The target is a DUF551 domain-containing protein from Acinetobacter.

Target sequence: MMVNERNSFAAFLKTKGIVKIDWNSLGVITNVVREAGCSLGYNDLELMQEVWEAKTQAMPTWISVKDEEPPADTMVLICWSESPDIQPEIDYMTCDEDLNHFWANYDNDPPSHWMYFHKVPKESGAEQ

Starting minibinder sequence: EEEEEAAAFFNALNMTWEEWIEYLMYRALLRLLERIRNGGSGSEAAREMLARLLEMLRRMRAS

All structures and changes in binding described here are computational predictions, not measurements.

## Mutant 1: F9W

Phe9, in the binder's first helix, makes no stable contact with the target. With tryptophan there, predicted affinity rises, and the mutant becomes the parent sequence. Trp9 lies against the target's Asp85–Pro88 loop and hydrogen-bonds to the backbone of Pro84 and Ile86. Its larger ring and indole NH probably supply reach and a donor that phenylalanine lacks.

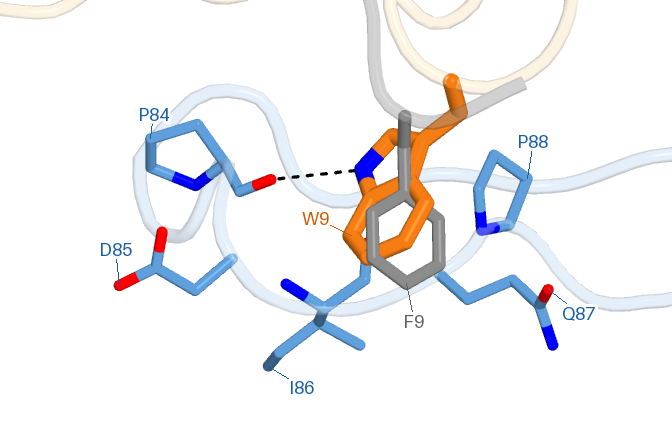
F9W beside target Pro84–Pro88, with the old side chain in gray, the new one in orange and target residues in blue. Each close-up shows one of several predicted models, with close polar atoms joined by dashes; the text goes by what most predictions agree on, which may be fewer bonds.

## Mutant 2: A6L

Ala6, also in helix 1, rests against target Trp62. The calculation disfavors leucine, so alanine stays. The mutant has no reliable binding mode, and crowding by the larger side chain is only a possible explanation.

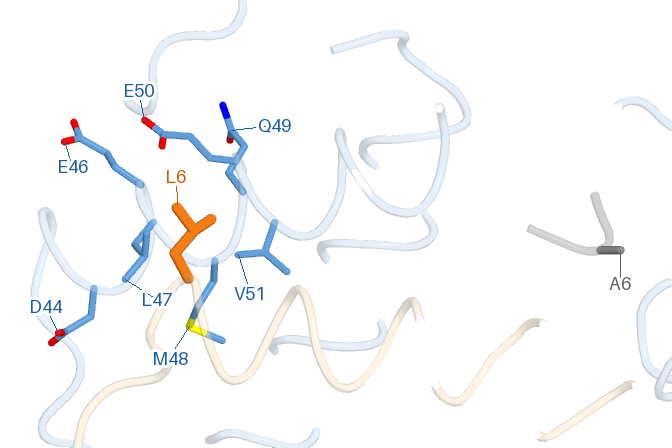
A6L overlaid on the parent's pose, near target Asp44 and Glu46–Val51.

## Mutant 3: N11R, M15E, L24Y

In the binder, Asn11 touches target Trp52, Lys55 and Thr56, the backbone of loop residue Met15 hydrogen-bonds to Lys55, and Leu24 in helix 2 covers Gln87, Pro88 and Ile90. Predicted affinity falls sharply and the mutant is dropped. It cannot be placed confidently on the target. Tyrosine may be too bulky for the Leu24 site, but any of the three mutations could be responsible.

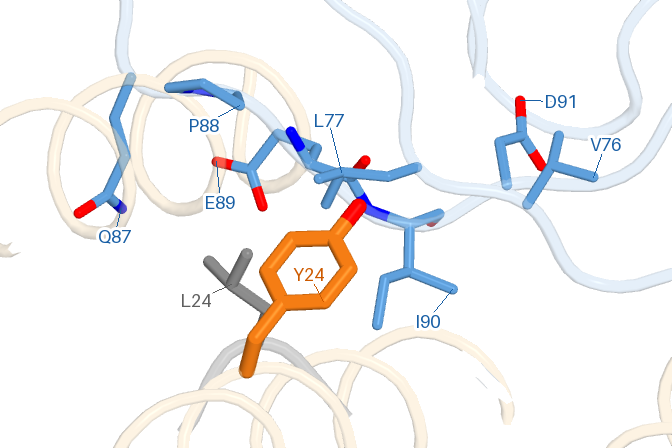
L24Y superimposed on the parent's pose, with target Leu77 and Gln87–Asp91.

## Mutant 4: R27Q, R35M, M56R

On helix 2, Arg27 forms a salt bridge with target Glu89, and Arg35 hydrogen-bonds to the backbone of target Ala104. Met56, on helix 3, meets target Phe117. This combination is expected to be a much weaker binder and is discarded. No dependable pose emerges. Losing the arginines' polar contacts or putting a charge against Phe117 could each contribute.

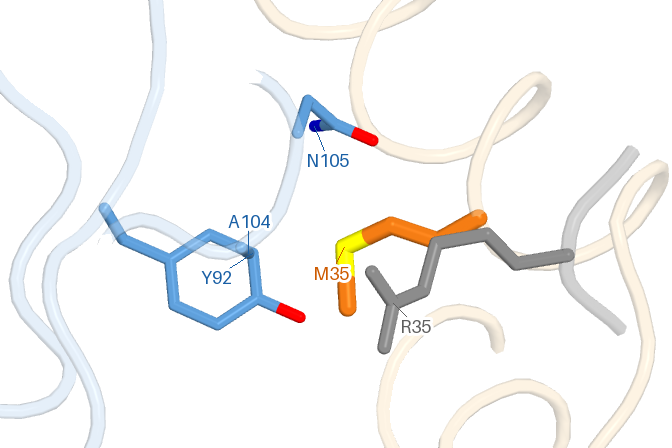
R35M laid over the parent's pose, near target Tyr92, Ala104 and Asn105.

## Mutant 5: R31Y

Arg31 in helix 2 pairs with target Glu89 and lies along Asn105 and Tyr106. The mutation is strongly disfavored by the calculation and is not kept. The binding mode becomes uncertain, perhaps because a rigid, neutral ring suits this polar site less well than a flexible, positive side chain.

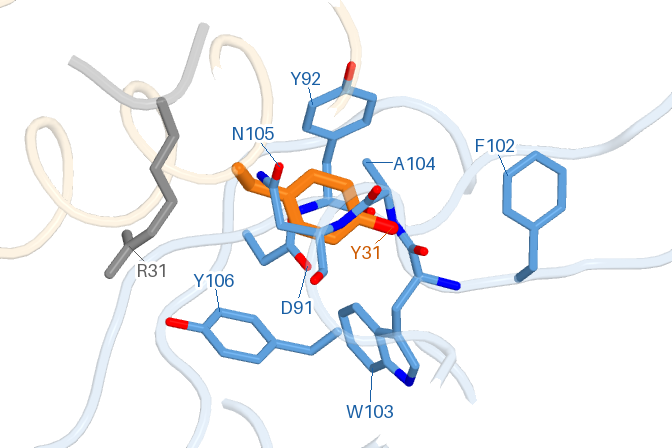
R31Y overlaid on the parent's pose, with target Asp91, Tyr92 and Phe102–Tyr106.

## Mutant 6: W17Y

Trp17 in helix 2 contacts target Met59 and Pro60. Predicted affinity falls with tyrosine, leaving the parent sequence unchanged. The smaller ring may cover less nonpolar surface, though without a trustworthy pose the contacts cannot explain the result.

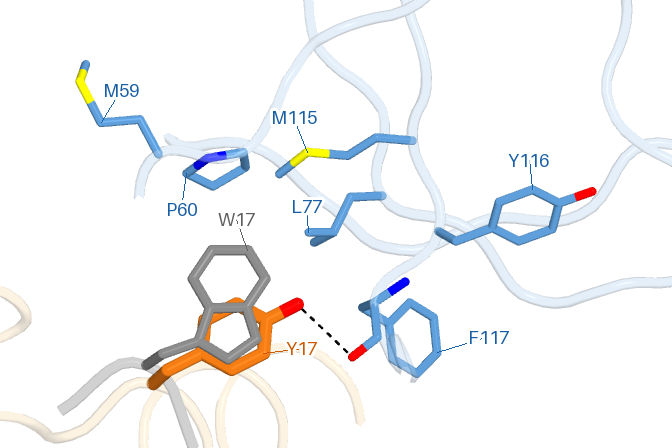
W17Y near target Met59, Pro60, Leu77 and Met115–Phe117.

## Mutant 7: A28F

Ala28, midway along helix 2, touches target Ile90. The phenylalanine mutant is expected to be a stronger binder and takes over as the parent sequence. Phe28 reaches target Met75 and Tyr92 as well as Ile90, apparently filling hydrophobic space that a methyl group leaves empty. Binder Trp17 also gains contact with Leu77, while Leu32 loses Met75.

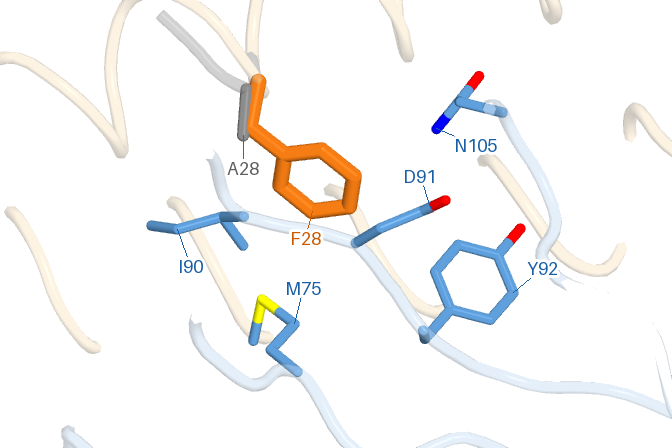
A28F among target Met75, Ile90, Tyr92 and Asn105.

## Mutant 8: W17Y, L24Q

Binder Trp17 now spans target Met59, Pro60, Leu77 and Phe117, and Leu24 sits on Gln87, Pro88 and Ile90. The calculation disfavors the pair, which is set aside. The binder shifts, and Tyr17 only grazes target Phe117 and His118. Gln24 hydrogen-bonds to Gln87 and keeps Ile90 but loses Pro88. Reduced hydrophobic packing at either position may be the cause.

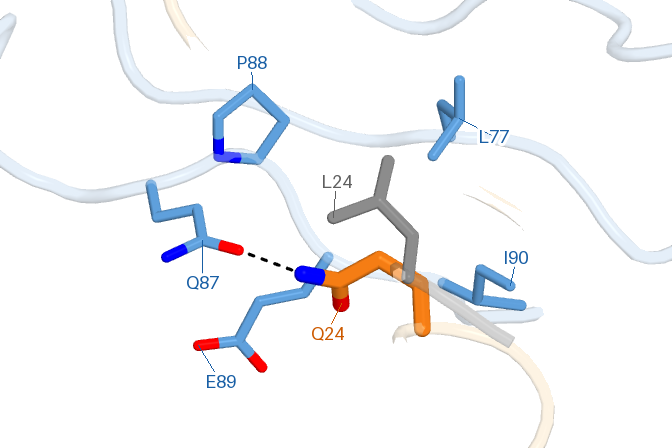
L24Q with target Leu77 and Gln87–Ile90.

## Mutant 9: W17Y, R31K, A45M

Binder Trp17 covers the same target patch, Arg31 engages Glu89, Asn105 and Tyr106, and Ala45 in helix 3 has no lasting contact. Predicted affinity rises, and all three mutations enter the parent sequence. Tyr17 retains only Met59, and Lys31 gives up the salt bridge while keeping Asn105 and a hydrogen bond to Tyr106. Met45 reaches target Asp73 and Tyr92. That added packing plausibly outweighs the losses, though A45M is never tested alone.

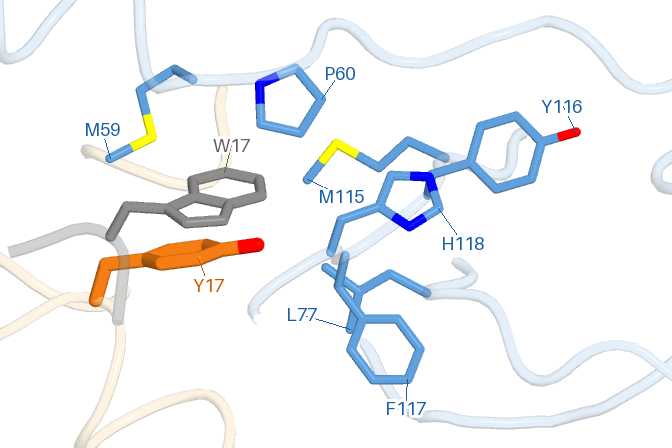
W17Y beside target Met59, Pro60, Leu77 and Met115–His118.

## Mutant 10: R52Y

Arg52 in helix 3 donates a hydrogen bond to the backbone of target Asp73. A weaker binder is expected with tyrosine, so arginine remains. Tyr52 leans on target Met75, which seems not to compensate for the lost bond.

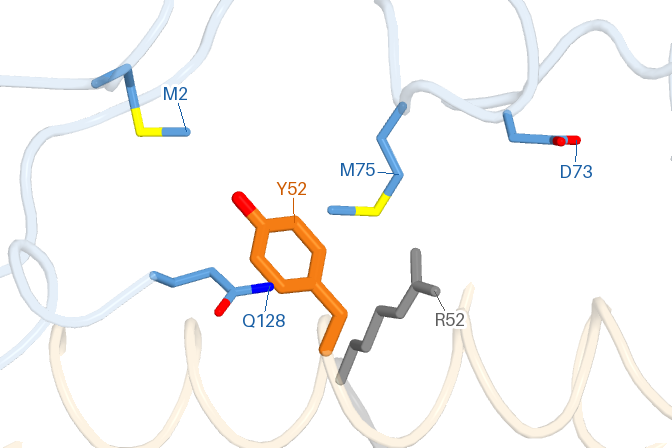
R52Y near target Asp73 and Met75.

## Mutant 11: F28E, R52K

Binder Phe28 lies on target Met75, Ile90 and Tyr92, while Arg52 bonds to the Asp73 backbone. Predicted affinity falls, and neither mutation is retained. Glu28 keeps Ile90 and hydrogen-bonds to Asn105 but loses Met75 and Tyr92, and Lys52 hardly reaches Asp73. Both a charge in the hydrophobic site and the missing backbone bond are likely costs, despite new polar contacts elsewhere.

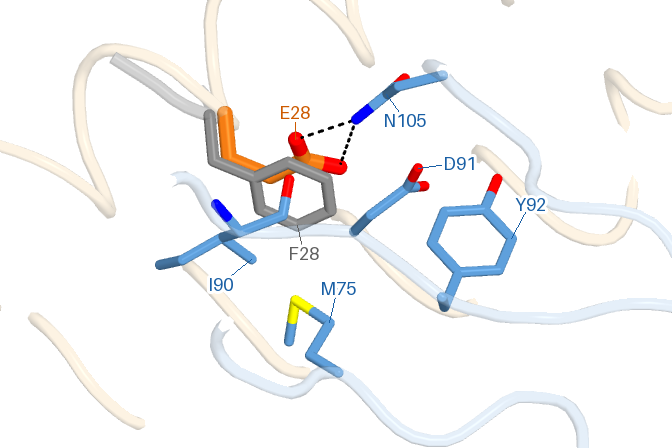
F28E with target Met75, Ile90, Tyr92 and Asn105.

## Mutant 12: R27H

Binder Arg27 makes its salt bridge with target Glu89. With histidine, predicted affinity is essentially unchanged, and the parent sequence stands. His27 only brushes Glu89, while binder Tyr17 moves from Met59 to His118 and Lys119. The salt bridge may be dispensable, or the rearrangement may offset its loss.

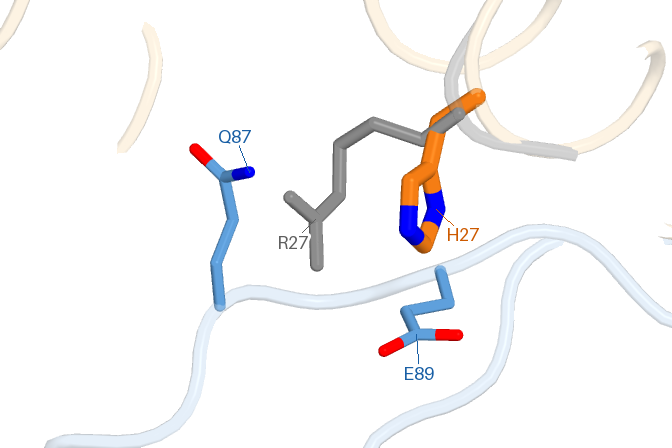
R27H beside target Gln87 and Glu89.

## Mutant 13: E4R, R35V, M56L

The backbone of Glu4 in helix 1 hydrogen-bonds to target Trp62, Arg35 bonds to the Ala104 backbone, and Met56 touches Phe117. The calculation has no clear preference, so the mutant is not adopted. Arg4 has no persistent contact and Val35 just skims Asn105, while Leu56 keeps Phe117 and adds Val120. Set beside mutant 4, this hints that hydrophobicity at 56 matters more than arginine at 35.

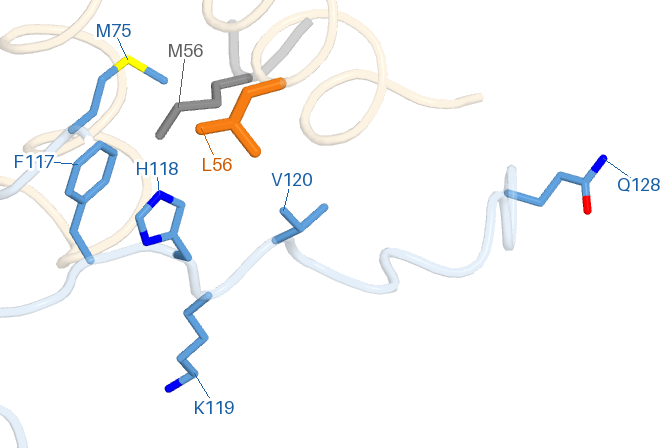
M56L near target Met75 and Phe117–Val120.

## Mutant 14: K31R

Binder Lys31 touches target Asn105 and hydrogen-bonds to Tyr106. Restoring arginine leaves predicted affinity about level, and lysine stays. Arg31 makes similar contacts and adds packing on Tyr106, without recovering the Glu89 salt bridge. Either long, basic side chain appears to serve.

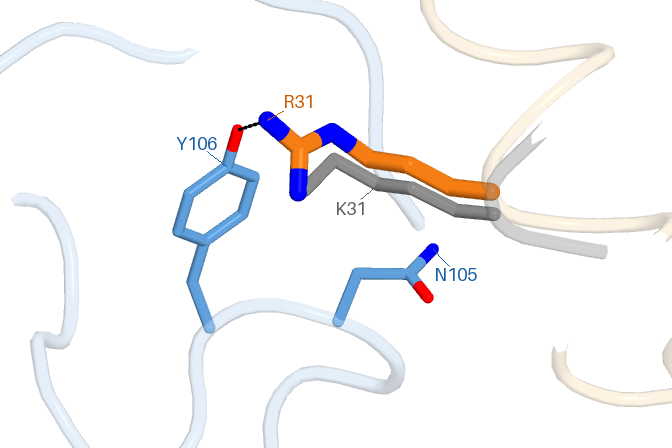
K31R with target Asn105 and Tyr106.

## Mutant 15: E2I, E5I

At the start of helix 1, Glu2 has no stable contact and Glu5 only grazes target Trp62. The calculation favors this mutant, making it the parent sequence. Ile2 nestles against target Trp62, Ser81 and His113, with a backbone hydrogen bond to Trp62, and Ile5 meets Pro88. Nonpolar side chains probably suit these ring-rich surfaces better than carboxylates, although the individual contributions are unresolved.

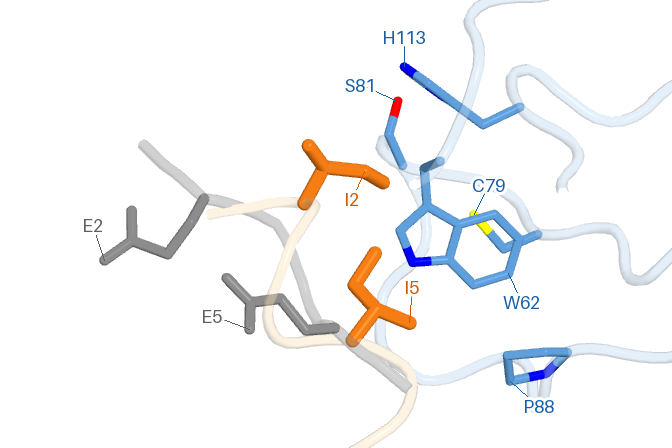
E2I and E5I near target Trp62, Ser81, Pro88 and His113, with the old binder overlaid on the new pose.

## Mutant 16: A7Q, E18D, E55R

Binder Ala7 and Glu55 have no regular target partners, while Glu18 in helix 2 forms a salt bridge with target Lys119. Binding is expected to be about as strong as before, and the mutations are not carried forward. Gln7 and Arg55 also stay clear of the target. The shorter Asp18 scarcely reaches Lys119, suggesting that this bridge contributes little.

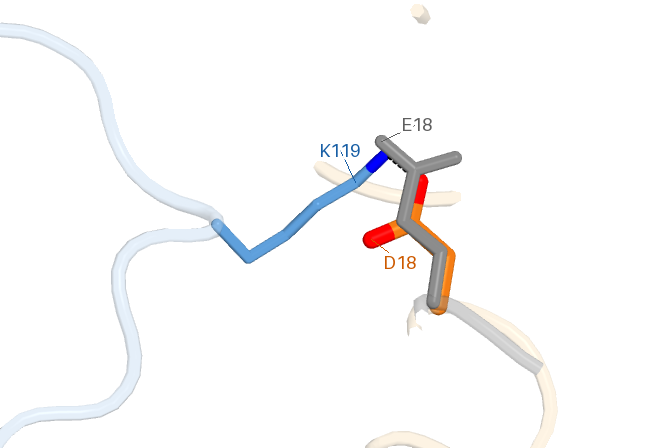
E18D beside target Lys119.

## Mutant 17: L24Q, L53A

Binder Leu24 covers target Gln87, Pro88 and Ile90, and Leu53 in helix 3 touches Met75. Predicted affinity falls, so both leucines stay. Gln24 hydrogen-bonds to Gln87 and the Pro88 backbone and still touches Ile90, while Ala53 still meets Met75. As in mutant 8, the new hydrogen bonding may not repay lost nonpolar packing, but the smaller residue at 53 could share the blame.

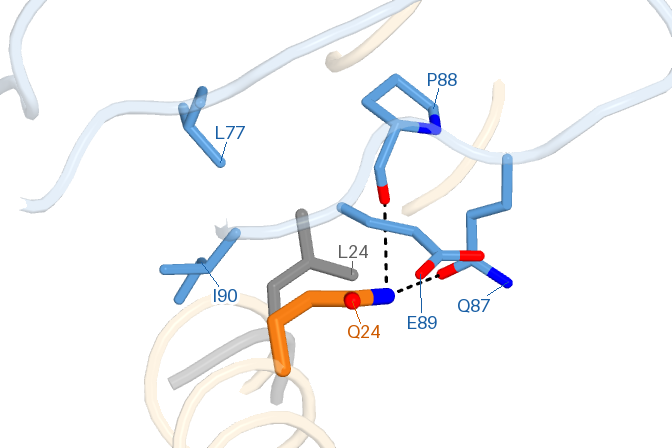
L24Q with target Leu77 and Gln87–Ile90.

## Final design and target preferences

The best design is mutant 15, which carries E2I, E5I, F9W, W17Y, A28F, R31K and A45M. It has a confidently modelled interface and is expected to be a much stronger binder than the starting design.

Final sequence: EIEEIAAAWFNALNMTYEEWIEYLMYRFLLKLLERIRNGGSGSEMAREMLARLLEMLRRMRAS

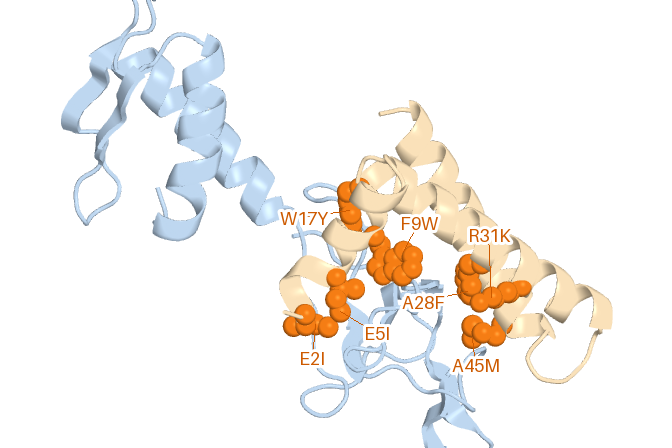
The final complex, with the target in pale blue, the binder in pale orange and side chains that differ from the start as orange spheres.

The predictions favor broad hydrophobic coverage of target Met75, Leu77, Pro88, Ile90, Tyr92 and Phe117. Binder Trp20, Ile21, Leu24, Met25 and Phe28 supply it from helix 2, with Met45, Met49, Leu53 and Met56 from helix 3. The clearest single gains are phenylalanine at 28 and tryptophan at 9, which also bonds to the target's loop backbone. Isoleucines at 2 and 5 together extend the interface. Tyrosine at 17 is kept only as part of a combination and is disfavored alone.

At the polar edge, the calculation prefers lysine or arginine at binder position 31, facing Asn105 and Tyr106, and arginine at 52 for the Asp73 backbone. Binder positions 18, 27 and 35 appear more tolerant. The predictions argue against tyrosine at 31 or 52 and leucine at 6. On weaker evidence from combined mutations, they also argue against polar or charged side chains at 24, 28 and 56.